# Shaping a nanobody against Ribonuclease 3

Our target is the RNase III domain of Ribonuclease 3 from Chloroflexus aurantiacus.

Here is its sequence: LAELERAIGITFRDRTLLQTAFMHRSLFNEQPHLLNHLTDNERLEFLGDSVLHFVTTTWLFETFPDQDEATLTNWRAALVSTKGLAECAAQFNLGQYAYLSRGEDNPGGRSRQKLLADLFEALVGAIYLDQG

And here is the starting nanobody, numbered sequentially along the chain: EVKLVESGGGLVQPGGSLRLSCAASGFIFFWALVGWYRQTPGKQRDLVADIFLDEPINYGDSVKGRFTISRDNTKNTVYLQMNSLKPEDTAVYYCAAKPFLFPFGDYWGQGTQVTVSS

Backbone model:
């Protein structure tokens, strides 16, 4: 995970948040007892979705002052789409850090768009909680 | 670190064509506004063209219809096809990027000289 911190330029104050971002729910569906001391990343994903929409909106608003609202809305949708987020996640190799069930950890499983997009949103949620 | 490396500049006769390329790294290319600016000595950099999400957004008035911006996201490369070149197109052409997230900012290449003369 230190390699990832260098790649994104962020050093976590609470590395438990970073670690949690990569705890896919399939792990806990396979091994429910792990919930006694670990947490899946779905709440971080929920938070990160909102953070991404806000940050993307701000960036678009500032970068394209001459574009109308309909255009900005369409561009935001493309940036934060499952495909867009998966492409970002793939550039940081986020799939390699995921904790998955054996069923999910198959050839190509760590590269699935939905998984990668969810990991990126969870990572953004963790960054927000740790850094503000 | 963000890197932008231009190529394709040179000397060309009026009416000729050149294709500029800019190889990009160190940021998420898909999530960036990328484009080309040009500068003549003693003047500020002028926007030539930019592109976002594979859609050309702006062209400078003097280059509309003659220049075409495009990008190849698999090669992290932005192109400027310059046709019907005129002496007033002579300038240093700079690749520019404004990435969204990891990192934020405005970034510039080193520039490539384009000279249009007989």
């Amino acid at each position: 995970l230190a390699e990832l911190e260098r790649a994104i330029g962020i050093t976590f104050r609470d590395r438990t948040l970073l670690q949690t971002a990569f705890m896919h729910r399939s792990l806990f569906n396979e091994q429910p007892h792990l919930l006694n001391h670990l947490t899946d990343n779905e709440r971080l994903e929920f938070l990160g979705d909102s953070v991404l929409h806000f940050v993307t909106t701000t960036w678009l608003f500032e970068t394209f002052p001459d574009q109308d609202e309909a255009t900005l809305t369409n561009w935001r949708a493309a940036l934060v789409s499952t495909k867009g987020l998966a492409e970002c996640a793939a550039q940081f190799n986020l799939g390699q850090y995921a904790y998955l069930s054996r069923g999910e950890d198959n050839p190509g499983g760590r590269s699935r768009q939905k998984l990668l997009a969810d990991l990126f949103e969870a990572l953004v949620g963790a960054i927000y909680l740790d850094q503000g | 670190e963000v890197k932008l490396v231009e190529s394709g500049g040179g000397l060309v006769q009026p009416g000729g064509s050149l294709r500029l390329s800019c190889a990009a790294s160190g940021f998420i290319f898909f999530w960036a506004l990328v484009g080309w600016y040009r500068q003549t000595p003693g003047k500020q950099r002028d926007l030539v063209a930019d592109i976002f999400l594979d859609e050309p957004i702006n062209y400078g008035d003097s280059v509309k219809g003659r220049f075409t911006i495009s990008r190849d996201n698999t090669k992290n490369t932005v192109y400027l096809q310059m046709n019907s070149l005129k002496p007033e197109d002579t300038a240093v052409y700079y690749c520019a990027a404004k990435p969204f997230l990891f990192p934020f900012g405005d970034y510039w290449g080193q520039g490539t000289q384009v000279t249009v003369s007989s």

Every structure and effect we discuss comes from comparing computed models, not from measurement.

## The surface around target W59 and L79

We begin with three substitutions in the binder: I to P at position 28, F to L at 52 and F to A at 100. In this mutant, recognition of the target is predicted to be better. In CDR1, proline keeps isoleucine's contacts with target C88 and F92. In CDR2, leucine holds target W59, F64 and W75 but gives up L60 and L79. In CDR3, alanine retains target W59 and releases V55 and T56. Perhaps smaller side chains let the loops settle. All three carry forward into our parent, the best design so far.

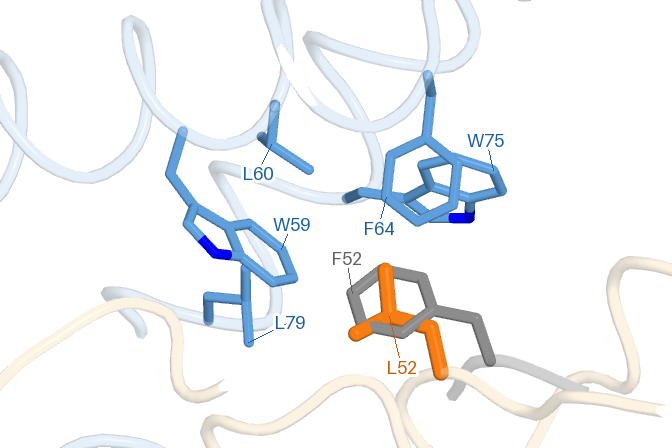
Here is F to L at position 52, old side chain gray and new orange, with target W59, L60, F64, W75 and L79 in blue. Each close-up shows one of several predicted models, with close polar atoms joined by dashes; a bond that most other predictions lack is treated as absent in the text.

Next come F to L at position 30, W to F at 31 and P to R at 103. The modelled complex is likely looser than the parent's. Binder W31 lies among hydrophobic residues and hydrogen-bonds to the backbone of target L79, which phenylalanine cannot do. Positions 30 and 31 both lose target L79, while the arginine finds no lasting partner. We cannot single out a cause, and we keep the parent.

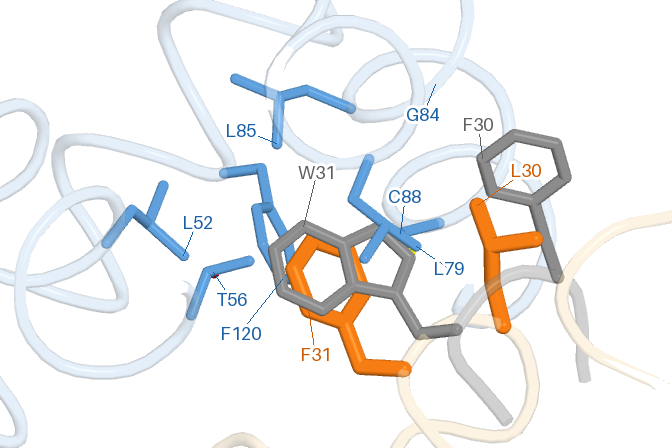
We see W to F at position 31 and F to L at 30 near target L79, G84, L85 and C88.

## Target F64, W75 and nearby W59

Now we pair I to L at position 57 with P to R at 103. The model reports unaltered binding. Leucine rests against target F64 and W75, as isoleucine does. This time the arginine reaches target I10 and hydrogen-bonds to the backbone of G9, but these new contacts bring no net gain.

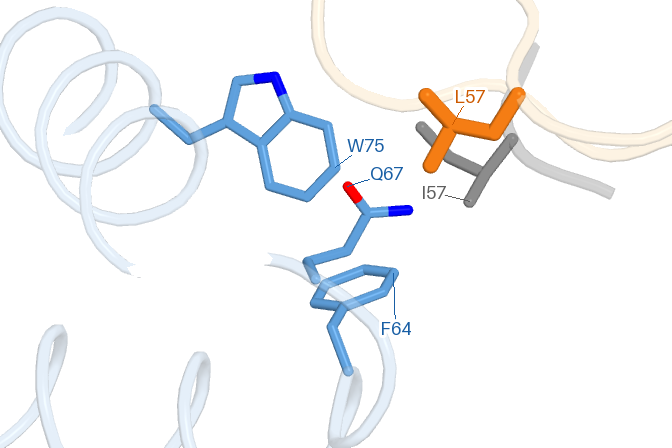
This is I to L at position 57 beside target F64, Q67 and W75.

What about I to L at position 57 alone? The predicted interaction is unaffected. Either isomer covers target F64 and W75, suggesting that these aromatic rings accept both hydrophobic shapes. The parent stays.

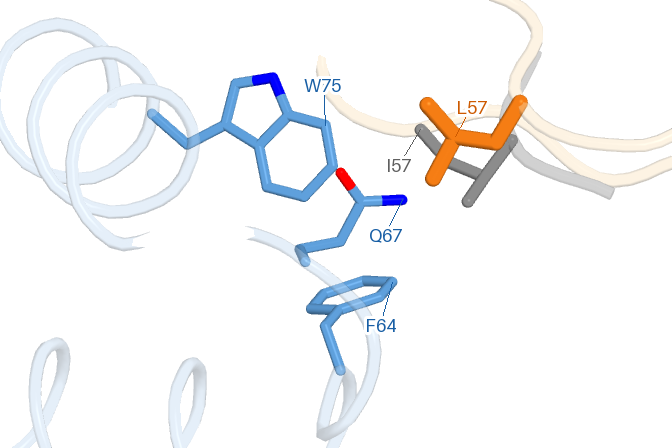
Target F64, Q67 and W75 are drawn with I to L at position 57.

Over in CDR3, we try A to G at position 100. It appears inconsequential for predicted binding. Alanine's methyl group leans on target W59, whereas glycine only grazes V55 and W59. That small contact seems dispensable, though we keep the alanine.

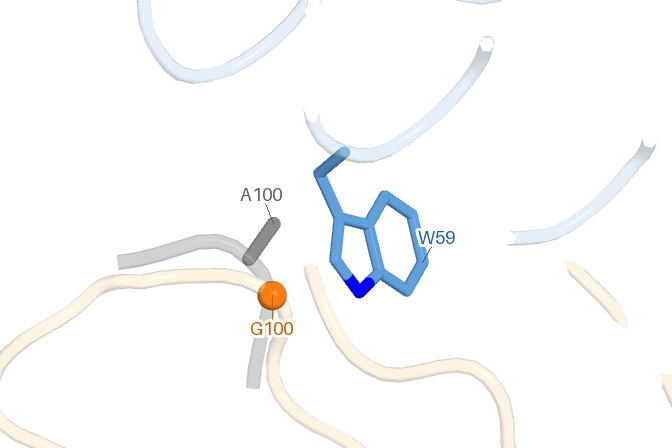
Here A to G at position 100 appears beside target W59.

## From target L79 to F92

Take W to F at position 31 with L to F at 52. These leave the nanobody an equally good binder in the prediction. Binder F52 regains target L60 and L79, while F31 touches L79 and G84 in place of tryptophan's wider pocket, which includes L85, C88 and F120. Gains and losses may cancel, and neither substitution is kept.

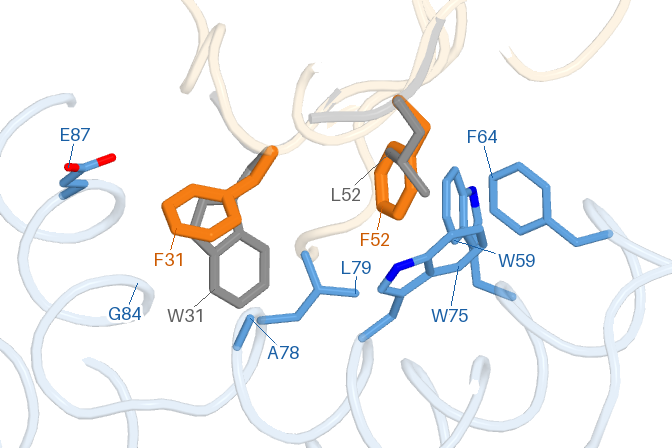
With the old binder laid onto the new pose, we see W to F at position 31 and L to F at 52 near target W59, W75, L79 and G84.

Now consider P to I at position 28. In this mutant, predicted recognition is intact. Isoleucine keeps proline's partners, target C88 and F92, and adds Q91. Proline stays, but this reversal suggests that our first gain owes more to position 52, position 100 or both.

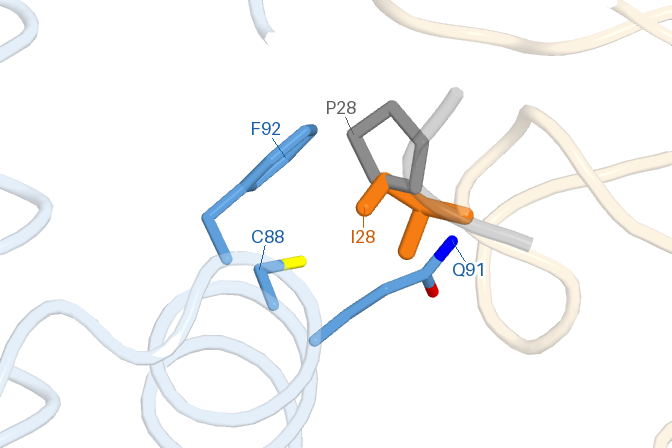
This view shows P to I at position 28 with target C88, Q91 and F92.

## The rings of target W59 and W75

Our next mutant carries L to A at position 33 and P to A at 99. Its computed complex is likely no different in strength from the parent's. Binder A33 keeps target F64 but loses W59, and position 99 loses its backbone hydrogen bond to W59. Neither contact seems essential here. We retain the parent.

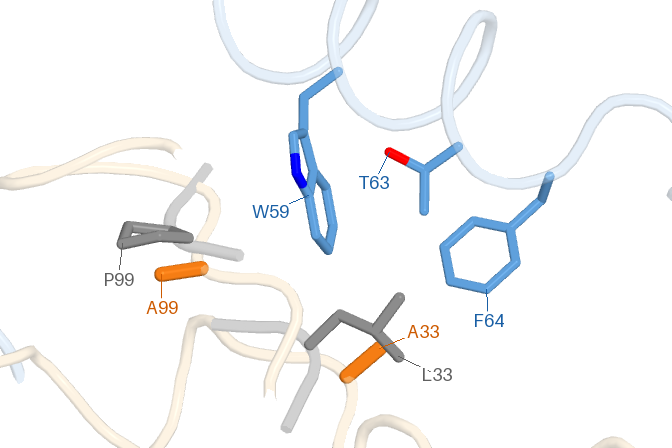
We see L to A at position 33 and P to A at 99 with target W59, T63 and F64.

Then we have L to M at position 53 and A to W at 100. The model reports greatly impaired binding. In the parent, L53 lies against target W75, A78 and L79, and A100 against W59. The mutant cannot be placed reliably, so we have no new contacts to read. Tryptophan may crowd a site that accepts alanine and glycine, but methionine could share the blame. Both are dropped.

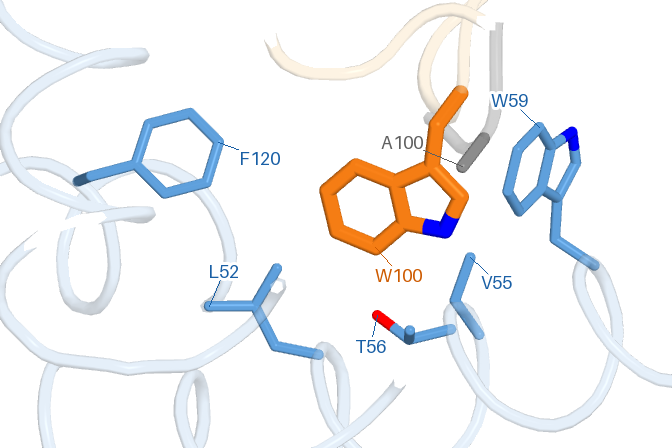
Here is A to W at position 100 with target V55, T56 and W59.

Let's turn to F to S at position 29 and E to L at 55. The interaction is predicted to be unaffected. Position 29 loses its backbone hydrogen bond to target Q91. Leucine still touches target W75 but cannot form glutamate's hydrogen bond to it. Those losses seem tolerable together, and the parent stands.

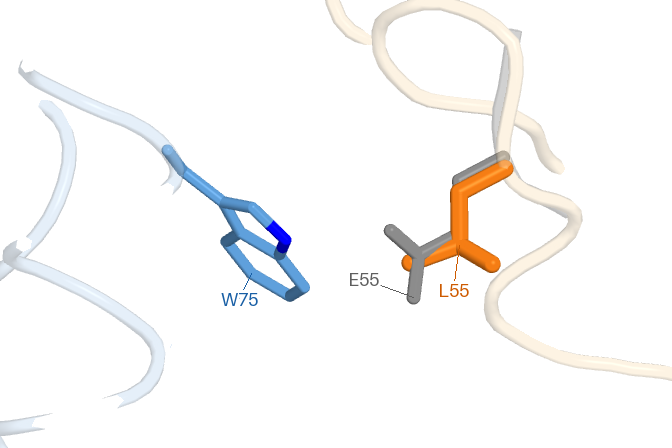
Target W75 is shown with E to L at position 55.

## CDR1 and the target helix bearing C88

Here we combine G to M at position 26 with P to I at 28. The pair appears detrimental to predicted binding. Position 26, previously without a stable contact, and position 28, previously on target C88 and F92, now both make backbone hydrogen bonds to Q91. Meanwhile binder F30 leaves target G84 and E87. Since I28 alone is neutral, methionine may be shifting the loop in this combination. We keep neither.

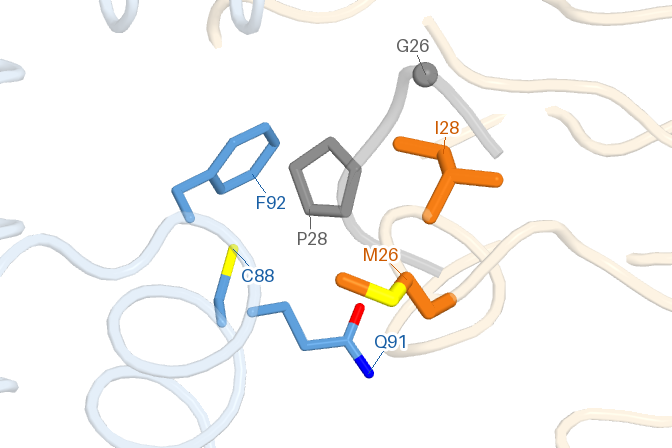
We see P to I at position 28 and G to M at 26 near target C88, Q91 and F92.

Next is W to F at position 31 with I to L at 57. These leave the nanobody a far stronger predicted binder. F31 keeps target L52, L79, L85 and C88, while giving up V80, F120 and the hydrogen bond to L79. Binder L57 stays on target F64 and W75. In the framework, N73 gains a hydrogen bond to target E87, and N76 meets Q91.

Because L57 alone is neutral, F31 makes the difference in this background, perhaps by seating better in the pocket. Yet it brings no gain in its two earlier combinations, so context evidently matters. This is our new parent.

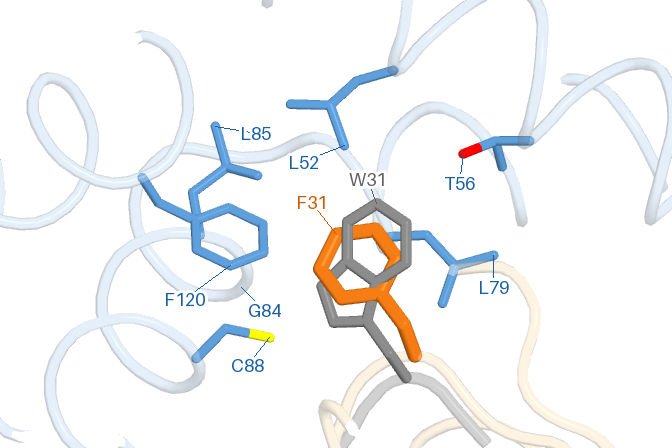
Here is W to F at position 31 among target L52, L79, L85, C88 and F120.

On that parent we make P to F at position 28 and F to T at 30. Recognition in this mutant is expected to be intact. Binder F28 adds target F120 to C88 and F92. Threonine trades packing against target L79, G84 and E87 for a hydrogen bond to E87. Neither substitution carries forward.

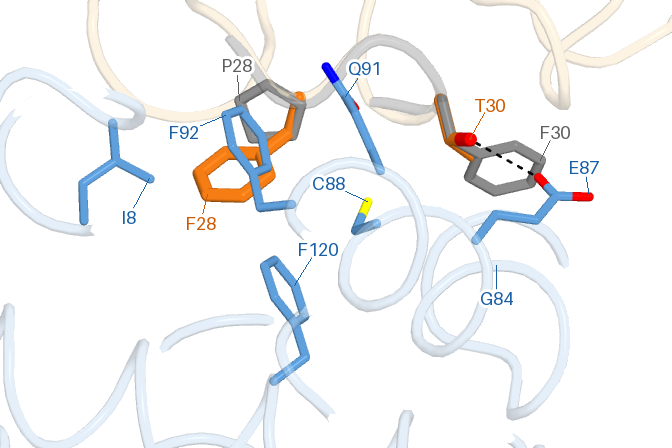
This shows P to F at position 28 and F to T at 30 with target E87, C88, F92 and F120.

## Around the target helix bearing W59

Now we try P to G at position 99 and A to G at 100. The modelled complex is likely as tight as the parent's. G99 preserves the backbone hydrogen bond to target W59, while position 100 goes from resting on that ring to brushing it. These side chains seem to contribute little, and the parent is unchanged.

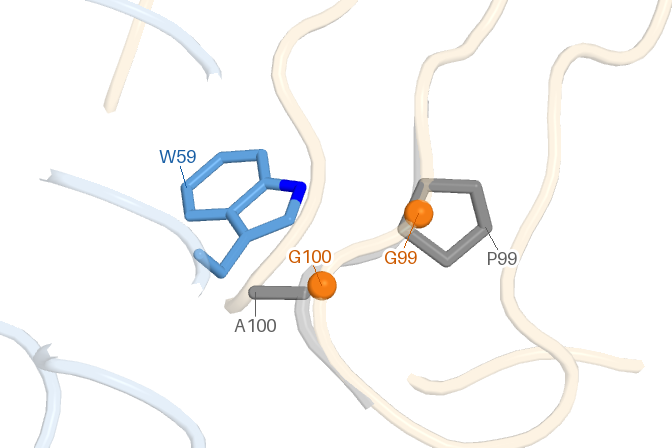
Target W59 appears with A to G at position 100 and P to G at 99.

Consider P to I at position 28 with L to G at 33. The model predicts severely impaired binding. I28 adds target F120 to C88 and F92, but G33 loses leucine's hold on target F64 and scarcely reaches W59. Binder F27 and F29 also lose their backbone hydrogen bonds to target Q91. An earlier parent tolerates I28 and, in another mutant, A33, so we might suspect that glycine loosens the strand supporting CDR1. We discard the pair.

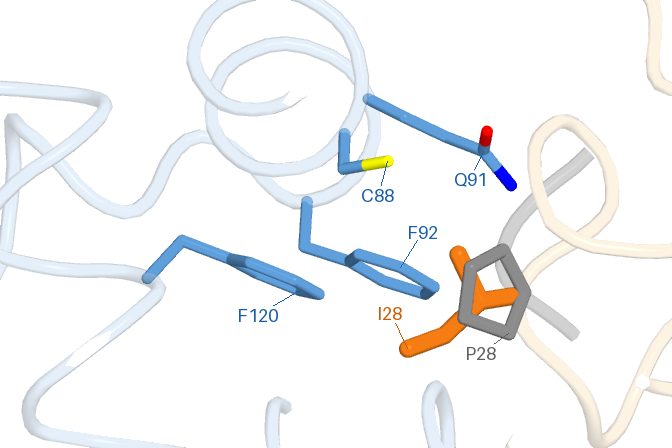
Here is P to I at position 28 beside target C88, Q91, F92 and F120.

We move to P to A at position 99 and F to R at 104. The predicted interaction benefits. A99 loses the backbone hydrogen bond to target W59. But where F104 simply touches target V55, arginine hydrogen-bonds to that residue's backbone and to T58, lies along W59 and forms a salt bridge with E62. Its long chain and charged tip suit an aromatic ring beside an acid, making it the likelier contributor, although it is not tested alone. Both substitutions join the parent.

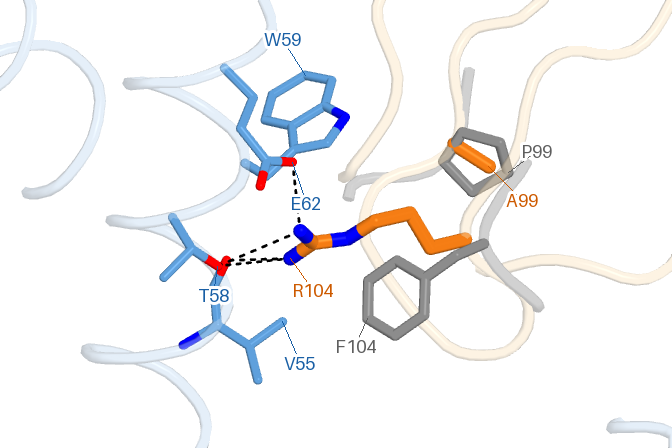
We see F to R at position 104 and P to A at 99 with target V55, T58, W59 and E62.

## Near target G84, F92 and F120

Now take F to L at position 30 by itself. It appears slightly beneficial to predicted binding. Leucine keeps target L79, G84 and C88 and lets go of E87, while binder P28 gains target F120 and N73 loses its bond to E87. The contacts do not clearly explain this small gain. We keep the leucine, which earlier belonged to a losing combination.

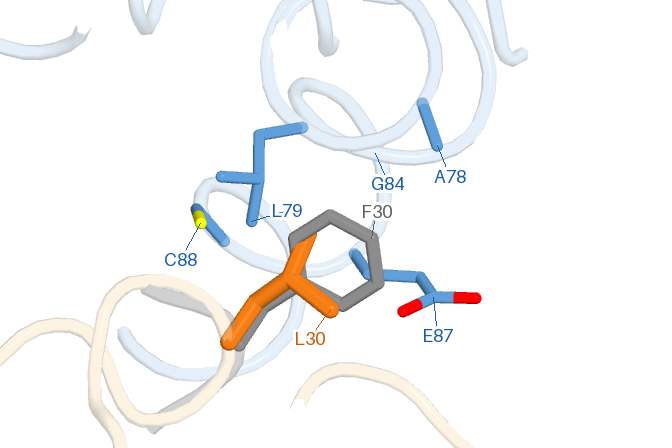
This is F to L at position 30 near target L79, G84, E87 and C88.

Then come P to Y at position 28 and L to T at 57. These leave the nanobody a weaker binder in the model. Tyrosine adds target C88 to F92 and F120, while binder F102 loses target I8 and F120. Threonine still meets target F64 and W75, but offers less hydrophobic surface. Either a nudge to CDR3 or that added polarity could be responsible, and we keep the parent.

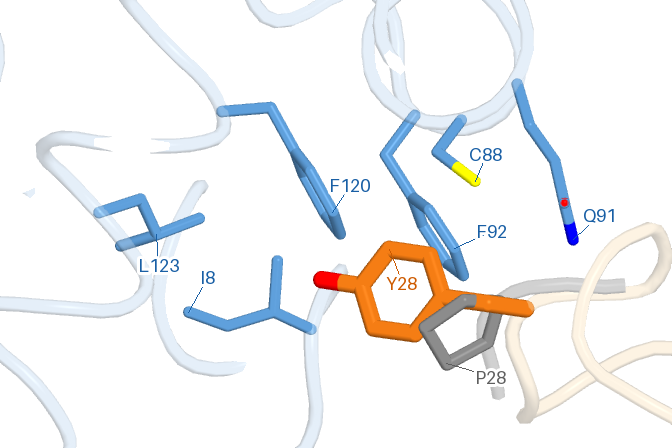
Here P to Y at position 28 appears with target I8, C88, F92 and F120.

## The whole interface

Our best design carries P28, L30, F31, L52, L57, A99, A100 and R104, and is predicted to bind far better than the starting nanobody.

Its sequence is: EVKLVESGGGLVQPGGSLRLSCAASGFPFLFALVGWYRQTPGKQRDLVADILLDEPLNYGDSVKGRFTISRDNTKNTVYLQMNSLKPEDTAVYYCAAKAALFPRGDYWGQGTQVTVSS

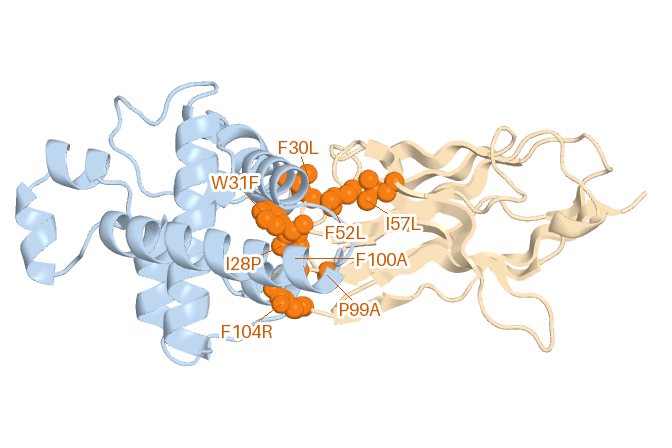
The final complex shows the target in pale blue and the binder in pale orange, with side chains that differ from the start as orange spheres.

So what does this target want? The predictions favor a largely hydrophobic face of moderately sized side chains. In CDR1, that means leucine at 30 and phenylalanine at 31 against target L79 and C88, with the loop's backbone bonding to Q91. Binder leucines 33, 52, 53 and 57 cover the aromatic patch of target W59, F64 and W75. In CDR3, the predictions favor a small residue at 100 and arginine at 104, facing target T58, W59 and E62. Binder L101 and F102, never varied, add hydrophobic contacts around target F120.

The predictions disfavor the combinations containing methionine at binder position 26, glycine at 33, methionine at 53 with tryptophan at 100, or tyrosine at 28 with threonine at 57. They also favor judging substitutions in context, since the same phenylalanine at 31 turns up in a poorer mutant, an unchanged one and a far better one.